Antibody Fv design against ParE

The target was the plasmid stabilization system protein ParE, from an unclassified Imperialibacter.

Target sequence: MTFEVVIKPDAERDISESAIWYEKKVTGLGRDFLDALETMFLRLETRPLIYQPRYKLVRMAKLKRFPFCVHFTIEKEKIIVHAVLHTKKSPRIWLKRQK

Starting VH and VL, each numbered sequentially: VH: QVQLQESGPGLVKPSETLSLTCTVSGGSISSSRYTWGWIRQPPGKGLEWIGSIYHGESIYYNPSLKSRVTISVDTSKNQFSLKMNSMTAADTAVYYCARLNHRGLGGILSPPRPDNYYWGQGTLVTVSS VL: QSALTQPPSVSGAPGQRVAISCTGSSANIGGGIVVHWYQQLPRTAPKLLIYGFGDRPSGVPDRFSGSQSGTSASLVITGLQPEDEADYFCQSFDVLERAVVFGTGTKVTVL

The predicted pose of the binder on its target:
């Protein structure tokens, strides 16, 4: 079964802000961050169930080379990405997005 | 495979509302993987993005046009539409609908497949008194 | 609305190399955002020519190549052919304006 990744607006903002931040620190690092996310999204499209639920069916996947986690749920054939947050940030941030 | 076709009036009077519809065949607008957008090109000039919509989720508008543009989706007819209020002569252009492949980021993350980018043939809209 | 800056025109003889620059800002190309390129023949819709980091769709000759670095991208045409005479547009996304941005366009003339 192949899943479809859907990025919610708040997660889109998370990604954009982080990519710009990294690129300002080191030229090319913003692109490296986006590449890592794309690799993760491709993995989620094929094997999302290897990431166990943490709370209210929300799952977390950590990027390989960056201290960020993708927070997502699975709805039928869709991977709903609610947030992309630094690993030190509280999970409560994305919980408020879940209304 | 996927085909997009614009339809609507070719002539609009100043101050009136433009209404265009894009009919999609060979694919579904319900897919949340794709973004569907409207782009225009004044005669002899460059391309201007008007706005884009995920099916039912996110709508992005060109900030310079945002106050007078609405984009909507009719999944039962596999169509998405553009309404633009208060048309002026400066709005005379070829209007294109397009499938733009991005995951809700307006193109920031692109899958590596070129078949995710399709344009309609375009329709000329003239604003004339 | 912001636009990506391109030279208005470039020209070359058949067989020559031409390059088209596309310059943006830290909010688009400079943030690592991918750049796509479109070819537009007269009175036709734009056609995707280069996507992502220089990938070509099936049917696009390998004489077309794209690259990006810093706040700029470049389209290079080697072995210029008469049929390459067209308008070329770059496209990216501006994350601050949350807007799709197109380049100003470059007319390629084959001498």

All structures and binding effects described here were inferred by computation, not observed in experiments.

Step 1. For the variant combining VH R103G and VH I108L, both in CDR-H3, predicted binding deteriorated. VH Arg103 had packed against target Ile7 and formed salt bridges with Glu38 and Glu45, while VH Ile108 had only grazed target Ser16 and Leu34. The variant could not be placed reliably on the target. Losing the arginine's charge and reach was a plausible cause, but the swaps were not separated, and neither was kept.

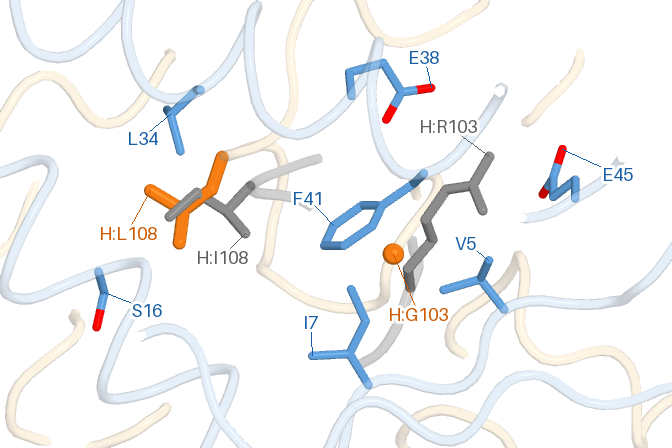
VH R103G and I108L near target Ile7, Ser16, Leu34, Glu38 and Glu45, with old side chains in gray, new ones in orange and target residues in blue. The close-ups each come from a single predicted structure, whose polar contacts are dashed; the discussion ignores those that don't recur across predictions.

Step 2. Predicted binding after VH Y54G, in CDR-H2, was about the same. The tyrosine had only brushed target Ile7, and glycine made no lasting contact. Elsewhere, VH Leu109 gained packing on target Leu37 and VH Leu105 lost it on Glu12. The ring apparently contributed little in this background, and the parent sequence was retained.

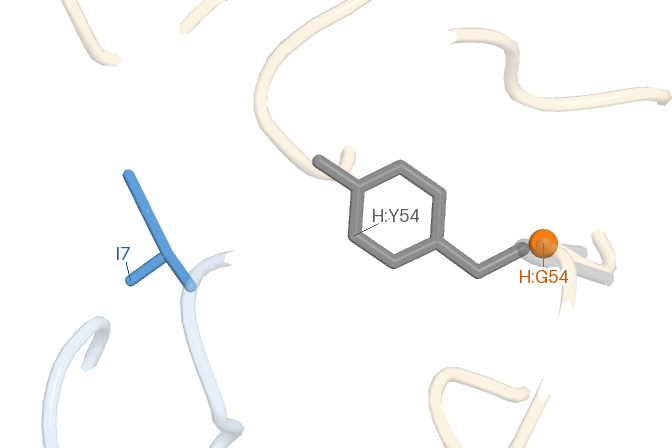
VH Y54G beside target Ile7.

Step 3. The variant with VH H55N and VH S58D, both in CDR-H2, showed improved binding in the model. VH His55 had lacked a steady partner, whereas asparagine packed on target Val6 and hydrogen-bonded to Lys78. VH Ser58 had hardly reached target Pro9, whereas aspartate packed against it and formed a salt bridge with Lys8. Short polar side chains seemed to suit this lysine-bearing surface, although the credit could not be divided between them. Both swaps entered the parent sequence.

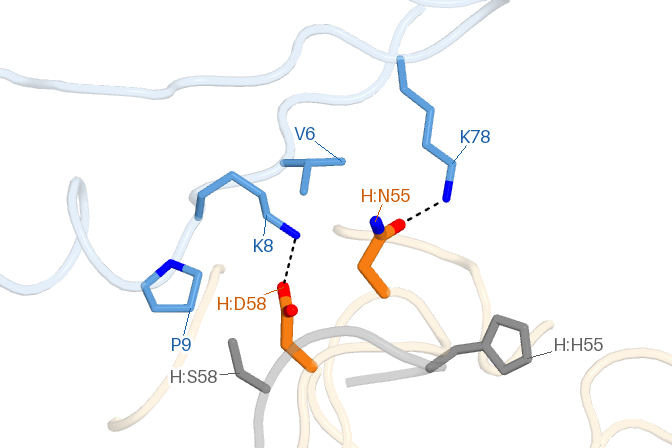
VH H55N and S58D with target Val6, Lys8, Pro9 and Lys78.

Step 4. VH R103H was predicted to leave the binder holding the target far less tightly. No dependable pose emerged to replace the one in which arginine met target Ile7, Glu38 and Glu45. Histidine is shorter and mostly uncharged at neutral pH, so, like glycine, it was probably unable to span these acidic helix residues. The arginine stayed.

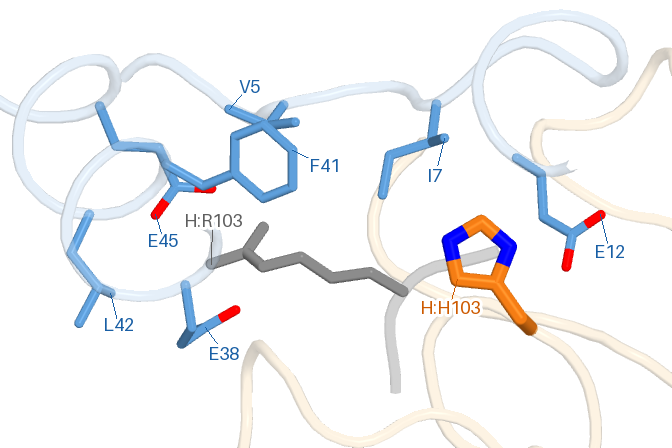
VH R103H, laid onto the earlier design's pose, with target Ile7, Glu38, Phe41 and Glu45.

Step 5. For the VL R98G variant, altered in CDR-L3, modelled binding deteriorated. The arginine had formed a salt bridge with target Glu12 while sitting close to the like-charged Arg13. Glycine removed attraction and repulsion together and made no stable contact, and VL Val95 also lost its packing on target Ser16. The position seemed to benefit from a side chain that reached the helix, and the swap was dropped.

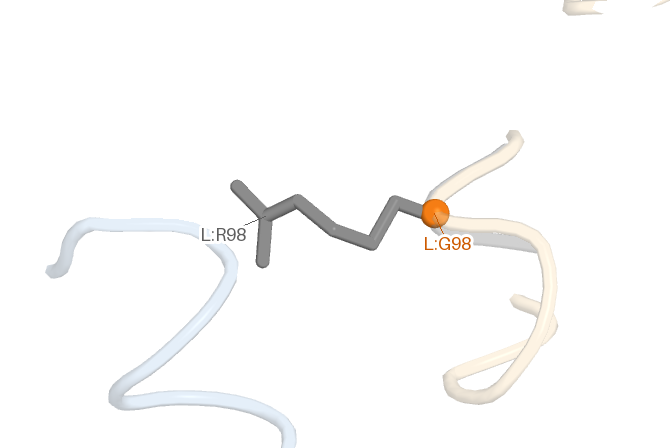
VL R98G, with the old binder laid onto the new pose and no target residue close enough to be drawn.

Step 6. Computed binding after VL G32P, in CDR-L1, was improved. Glycine had only skimmed target Glu23, Arg31 and Leu34, while proline packed on Ala19 and Glu23. Its ring supplied a compact nonpolar surface against the helix and may also have stiffened the loop. Among other shifts, VH Ile108 gained packing on target Ile20 and VH Tyr60 hydrogen-bonded to Glu12. The proline joined the parent sequence.

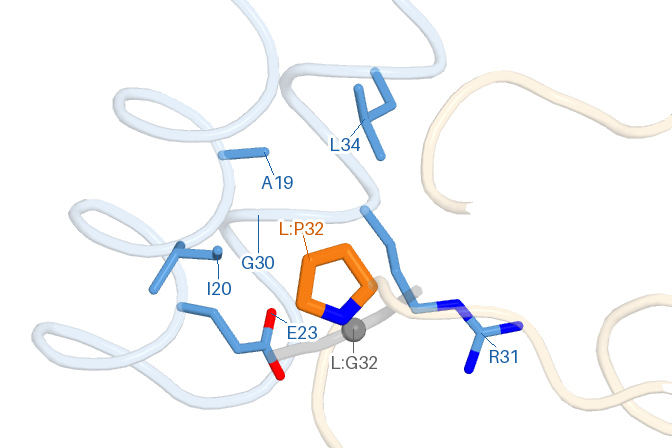
VL G32P among target Ala19, Ile20, Glu23, Arg31 and Leu34.

Step 7. The VH I108V variant showed essentially unchanged binding in the prediction. Isoleucine had packed on target Ser16, Ile20 and Leu34; valine, a carbon shorter, kept Ser16 and Leu34 but no longer reached Ile20. A smaller branched hydrophobe was apparently enough at this CDR-H3 position. With nothing gained, isoleucine remained.

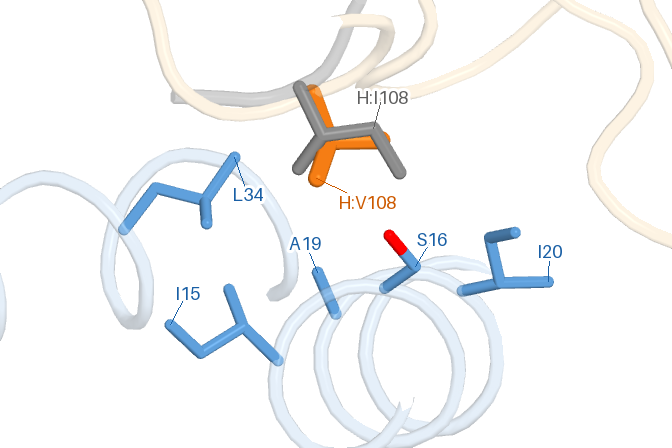
VH I108V with target Ser16, Ile20 and Leu34.

Step 8. VL G31A, in CDR-L1, was expected to leave the binder attached less tightly. Glycine had made only glancing contact with target Glu23 and Arg31. Alanine packed on Ile20, but VH Ile108 lost that same partner and VH Tyr60 lost its hydrogen bond to target Glu12. Even a methyl group may have disturbed the fit, or the loop may have needed glycine's backbone freedom. The swap was not kept.

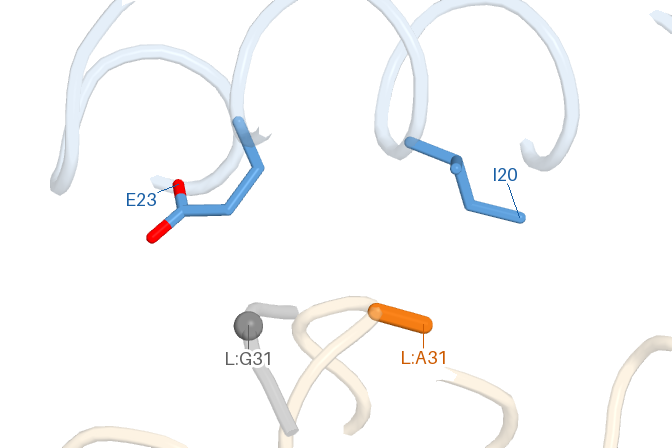
VL G31A near target Ile20 and Glu23.

Step 9. For the VH D58T variant, predicted binding declined. Threonine preserved the packing on target Pro9 but could not replace the salt bridge to Lys8, and nearby VH Tyr60 lost its own packing on Pro9. This suggested that the aspartate's charge did more than simple contact could, and the parent sequence stood.

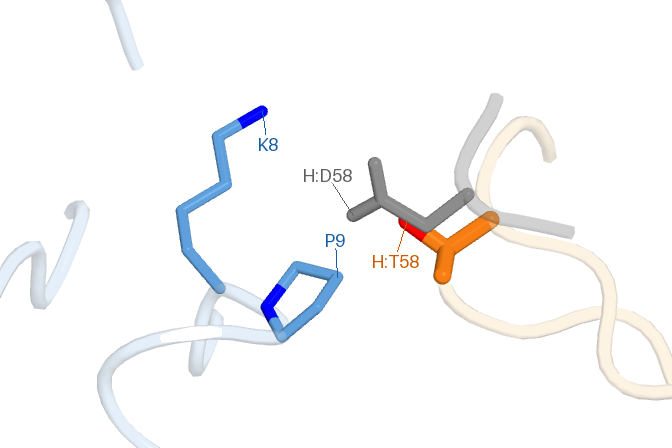
VH D58T with target Lys8 and Pro9.

Step 10. Modelled binding after VH S30F in CDR-H1, together with VH D58E, was reduced. Phenylalanine kept the serine's backbone hydrogen bond to target Lys78, and glutamate kept both the Lys8 salt bridge and the Pro9 packing. The losses lay elsewhere, with VH Tyr54 leaving target Val6 and Ile7 and VH Ile108 leaving Ser16. Either the bulky ring or the longer acid could have unsettled the fit, and both were discarded.

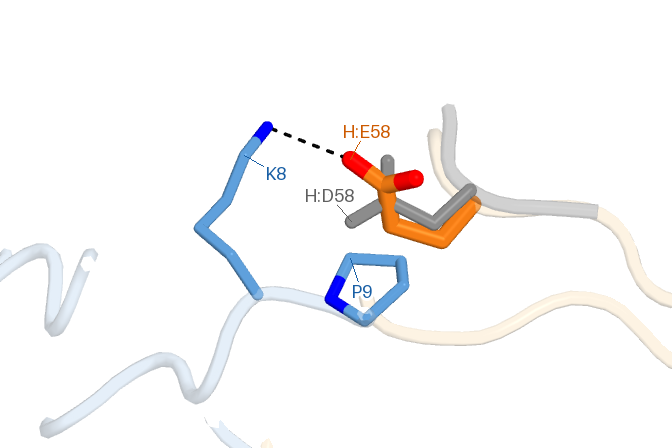
VH D58E with target Lys8 and Pro9.

Step 11. The VH D58R variant showed greatly reduced binding in the model. Arginine still packed on target Pro9 and found a hydrogen bond to the Ile7 backbone, but the salt bridge with Lys8 was gone. VH Tyr54 again lost its packing, and VH Ser32 lost its hydrogen bond to target Glu4. A long cation was presumably a poor neighbor for the lysine, and aspartate was retained.

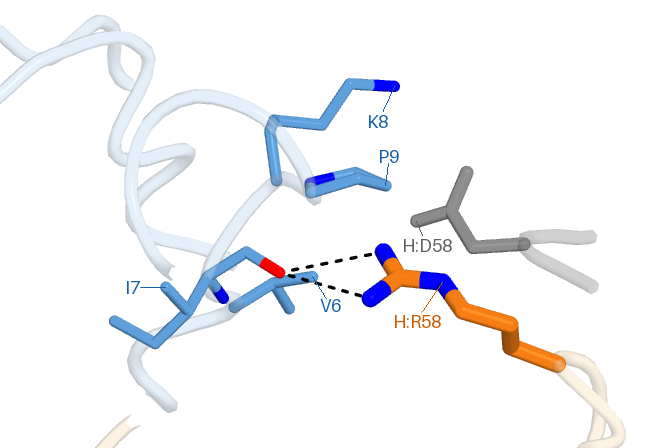
VH D58R with target Val6, Ile7, Lys8 and Pro9.

Step 12. VH L105M, in CDR-H3, was predicted to loosen the binder's hold on the target. Leucine and methionine made the same backbone hydrogen bond to target Glu12, and the only contact lost was that of VH Ile108 with Ile20. Since valine had given up that contact harmlessly in step 7, the contacts did not explain the decline. Leucine stayed.

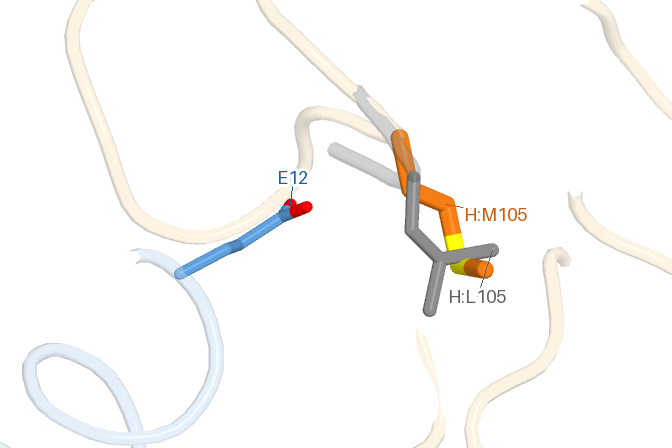
VH L105M beside target Glu12.

Step 13. For the VL G31D variant, computed binding deteriorated sharply. Where glycine had scarcely met the target, aspartate formed a salt bridge with Lys24, but the whole pose shifted. VH Glu57 lost its salt bridge to target Lys8, and VH Ser30 and Ser32 lost their hydrogen bonds to Lys78 and the Val5 backbone. As with alanine, a side chain here appeared to gain a local contact at the expense of others. Glycine was kept.

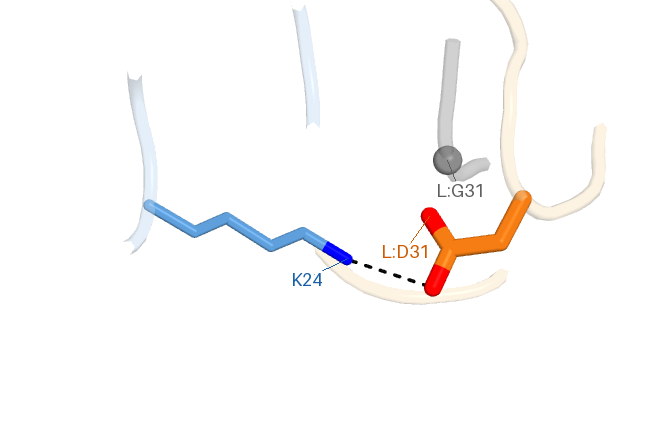
VL G31D with target Lys24, the old binder laid onto the new pose.

Step 14. Predicted binding after VH E57W, in CDR-H2, was much reduced. Glutamate had paired with target Lys8, whereas tryptophan found no steady partner. VH Ser32, Tyr54 and Tyr60 also lost contacts, with the target's Val5 backbone, Val6 and Glu12 respectively. The missing charge and the added bulk may both have mattered, and the parent sequence was left as it was.

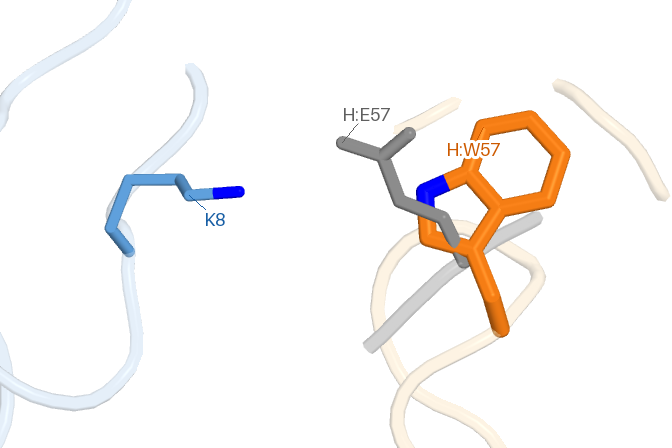
VH E57W beside target Lys8.

Step 15. The VH S32E variant, altered in CDR-H1, showed reduced binding by prediction. Serine had hydrogen-bonded to target Glu4 and the Val5 backbone and had packed on Val6. Glutamate gave up these interactions and lay against Glu4, like charge to like charge. This strand seemed to call for a small hydrogen-bond donor, so serine remained.

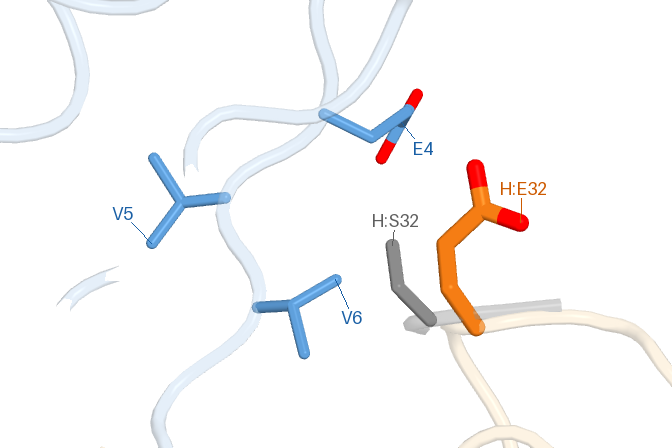
VH S32E with target Glu4, Val5 and Val6.

Step 16. VH D58N was expected to leave the binder gripping the target far less tightly. Asparagine kept the packing on target Pro9 but lost the Lys8 salt bridge, while VH Tyr54 came away from Val6 and Ile7, and VH Tyr60 from Pro9. Because asparagine nearly matches aspartate in shape, this was the clearest hint that the negative charge mattered. The swap was rejected.

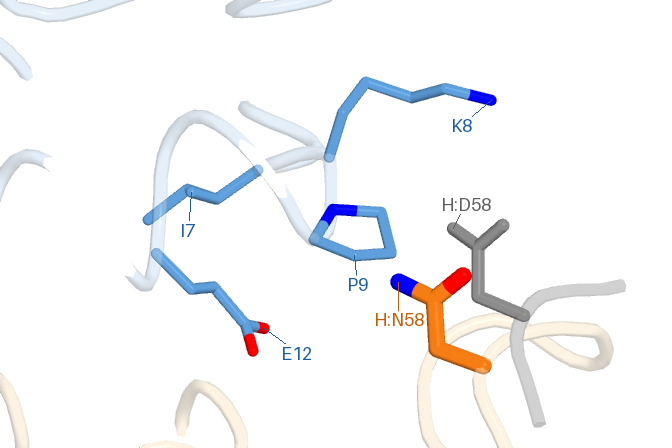
VH D58N with target Ile7, Lys8, Pro9 and Glu12.

Step 17. For the VH Y60A variant, altered in CDR-H2, modelled binding remained roughly unchanged. Tyrosine had packed on target Pro9 and hydrogen-bonded to Glu12, and alanine did neither. VH Asp58 even lost its Lys8 salt bridge and came close to the like-charged Glu12. New contacts from VH Ser31 and Arg33 to target Glu4 may have compensated, but the contacts did not readily explain this tolerance. Tyrosine was retained.

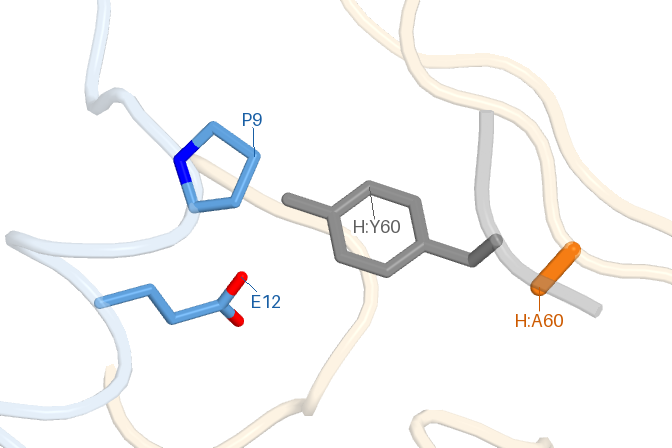
VH Y60A with target Pro9 and Glu12.

Step 18. Predicted binding after VL R98Q was improved. Arginine had paired with target Glu12 at the price of lying near Arg13. Glutamine gave up the salt bridge, but it hydrogen-bonded to the Pro9 backbone and both hydrogen-bonded to and packed on Arg13. Unlike glycine, it apparently relieved the repulsion while still engaging the helix. The swap was carried into the parent sequence.

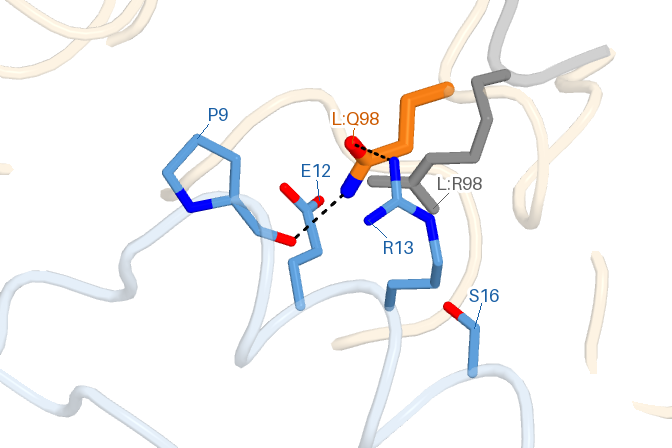
VL R98Q with target Pro9, Glu12, Arg13 and Ser16.

The best design overall carried VH H55N, VH S58D, VL G32P and VL R98Q. It was predicted to bind far better than the starting design, with a confidently modelled interface.

Final sequence: VH: QVQLQESGPGLVKPSETLSLTCTVSGGSISSSRYTWGWIRQPPGKGLEWIGSIYNGEDIYYNPSLKSRVTISVDTSKNQFSLKMNSMTAADTAVYYCARLNHRGLGGILSPPRPDNYYWGQGTLVTVSS VL: QSALTQPPSVSGAPGQRVAISCTGSSANIGGPIVVHWYQQLPRTAPKLLIYGFGDRPSGVPDRFSGSQSGTSASLVITGLQPEDEADYFCQSFDVLEQAVVFGTGTKVTVL

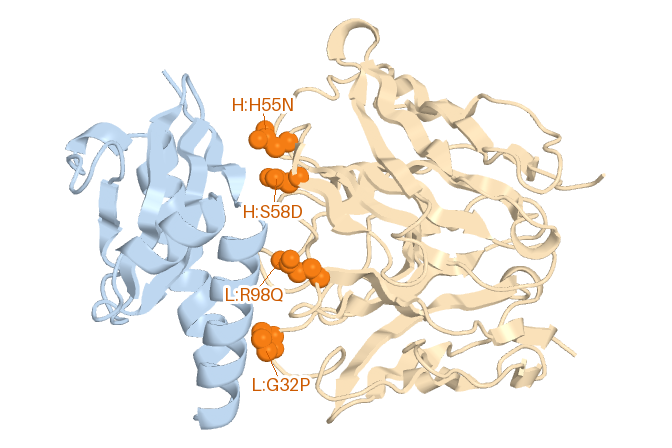
The final complex, with the target in pale blue, the binder in pale orange and the side chains that differ from the start as orange spheres.

The predictions favored a binder that matched the target's charges closely. VH Arg103 supplied a long cation for target Glu38 and Glu45, while VH Glu57 and Asp58 supplied acids for Lys8. Along the target's strands, small polar residues were favored, with VH Ser32 at Glu4 and VH Asn55 at Val6 and Lys78, although the asparagine was never tested alone. Near target Arg13, the neutral amide of VL Gln98 did better than either arginine or glycine.

On the helical face around target Ala19 and Leu34, the predictions favored compact nonpolar residues, namely VL Pro32 and isoleucine or valine at VH 108. Leucine was preferred to methionine at VH 105. The rings of VH Tyr54 and Tyr60 were each dispensable when tested, though Tyr54 was tested before it packed firmly on the target. The changes to avoid were removing the charge at VH 57, 58 or 103, placing an acid beside target Glu4, and adding a side chain at VL Gly31, where new local contacts came with weaker predicted binding overall.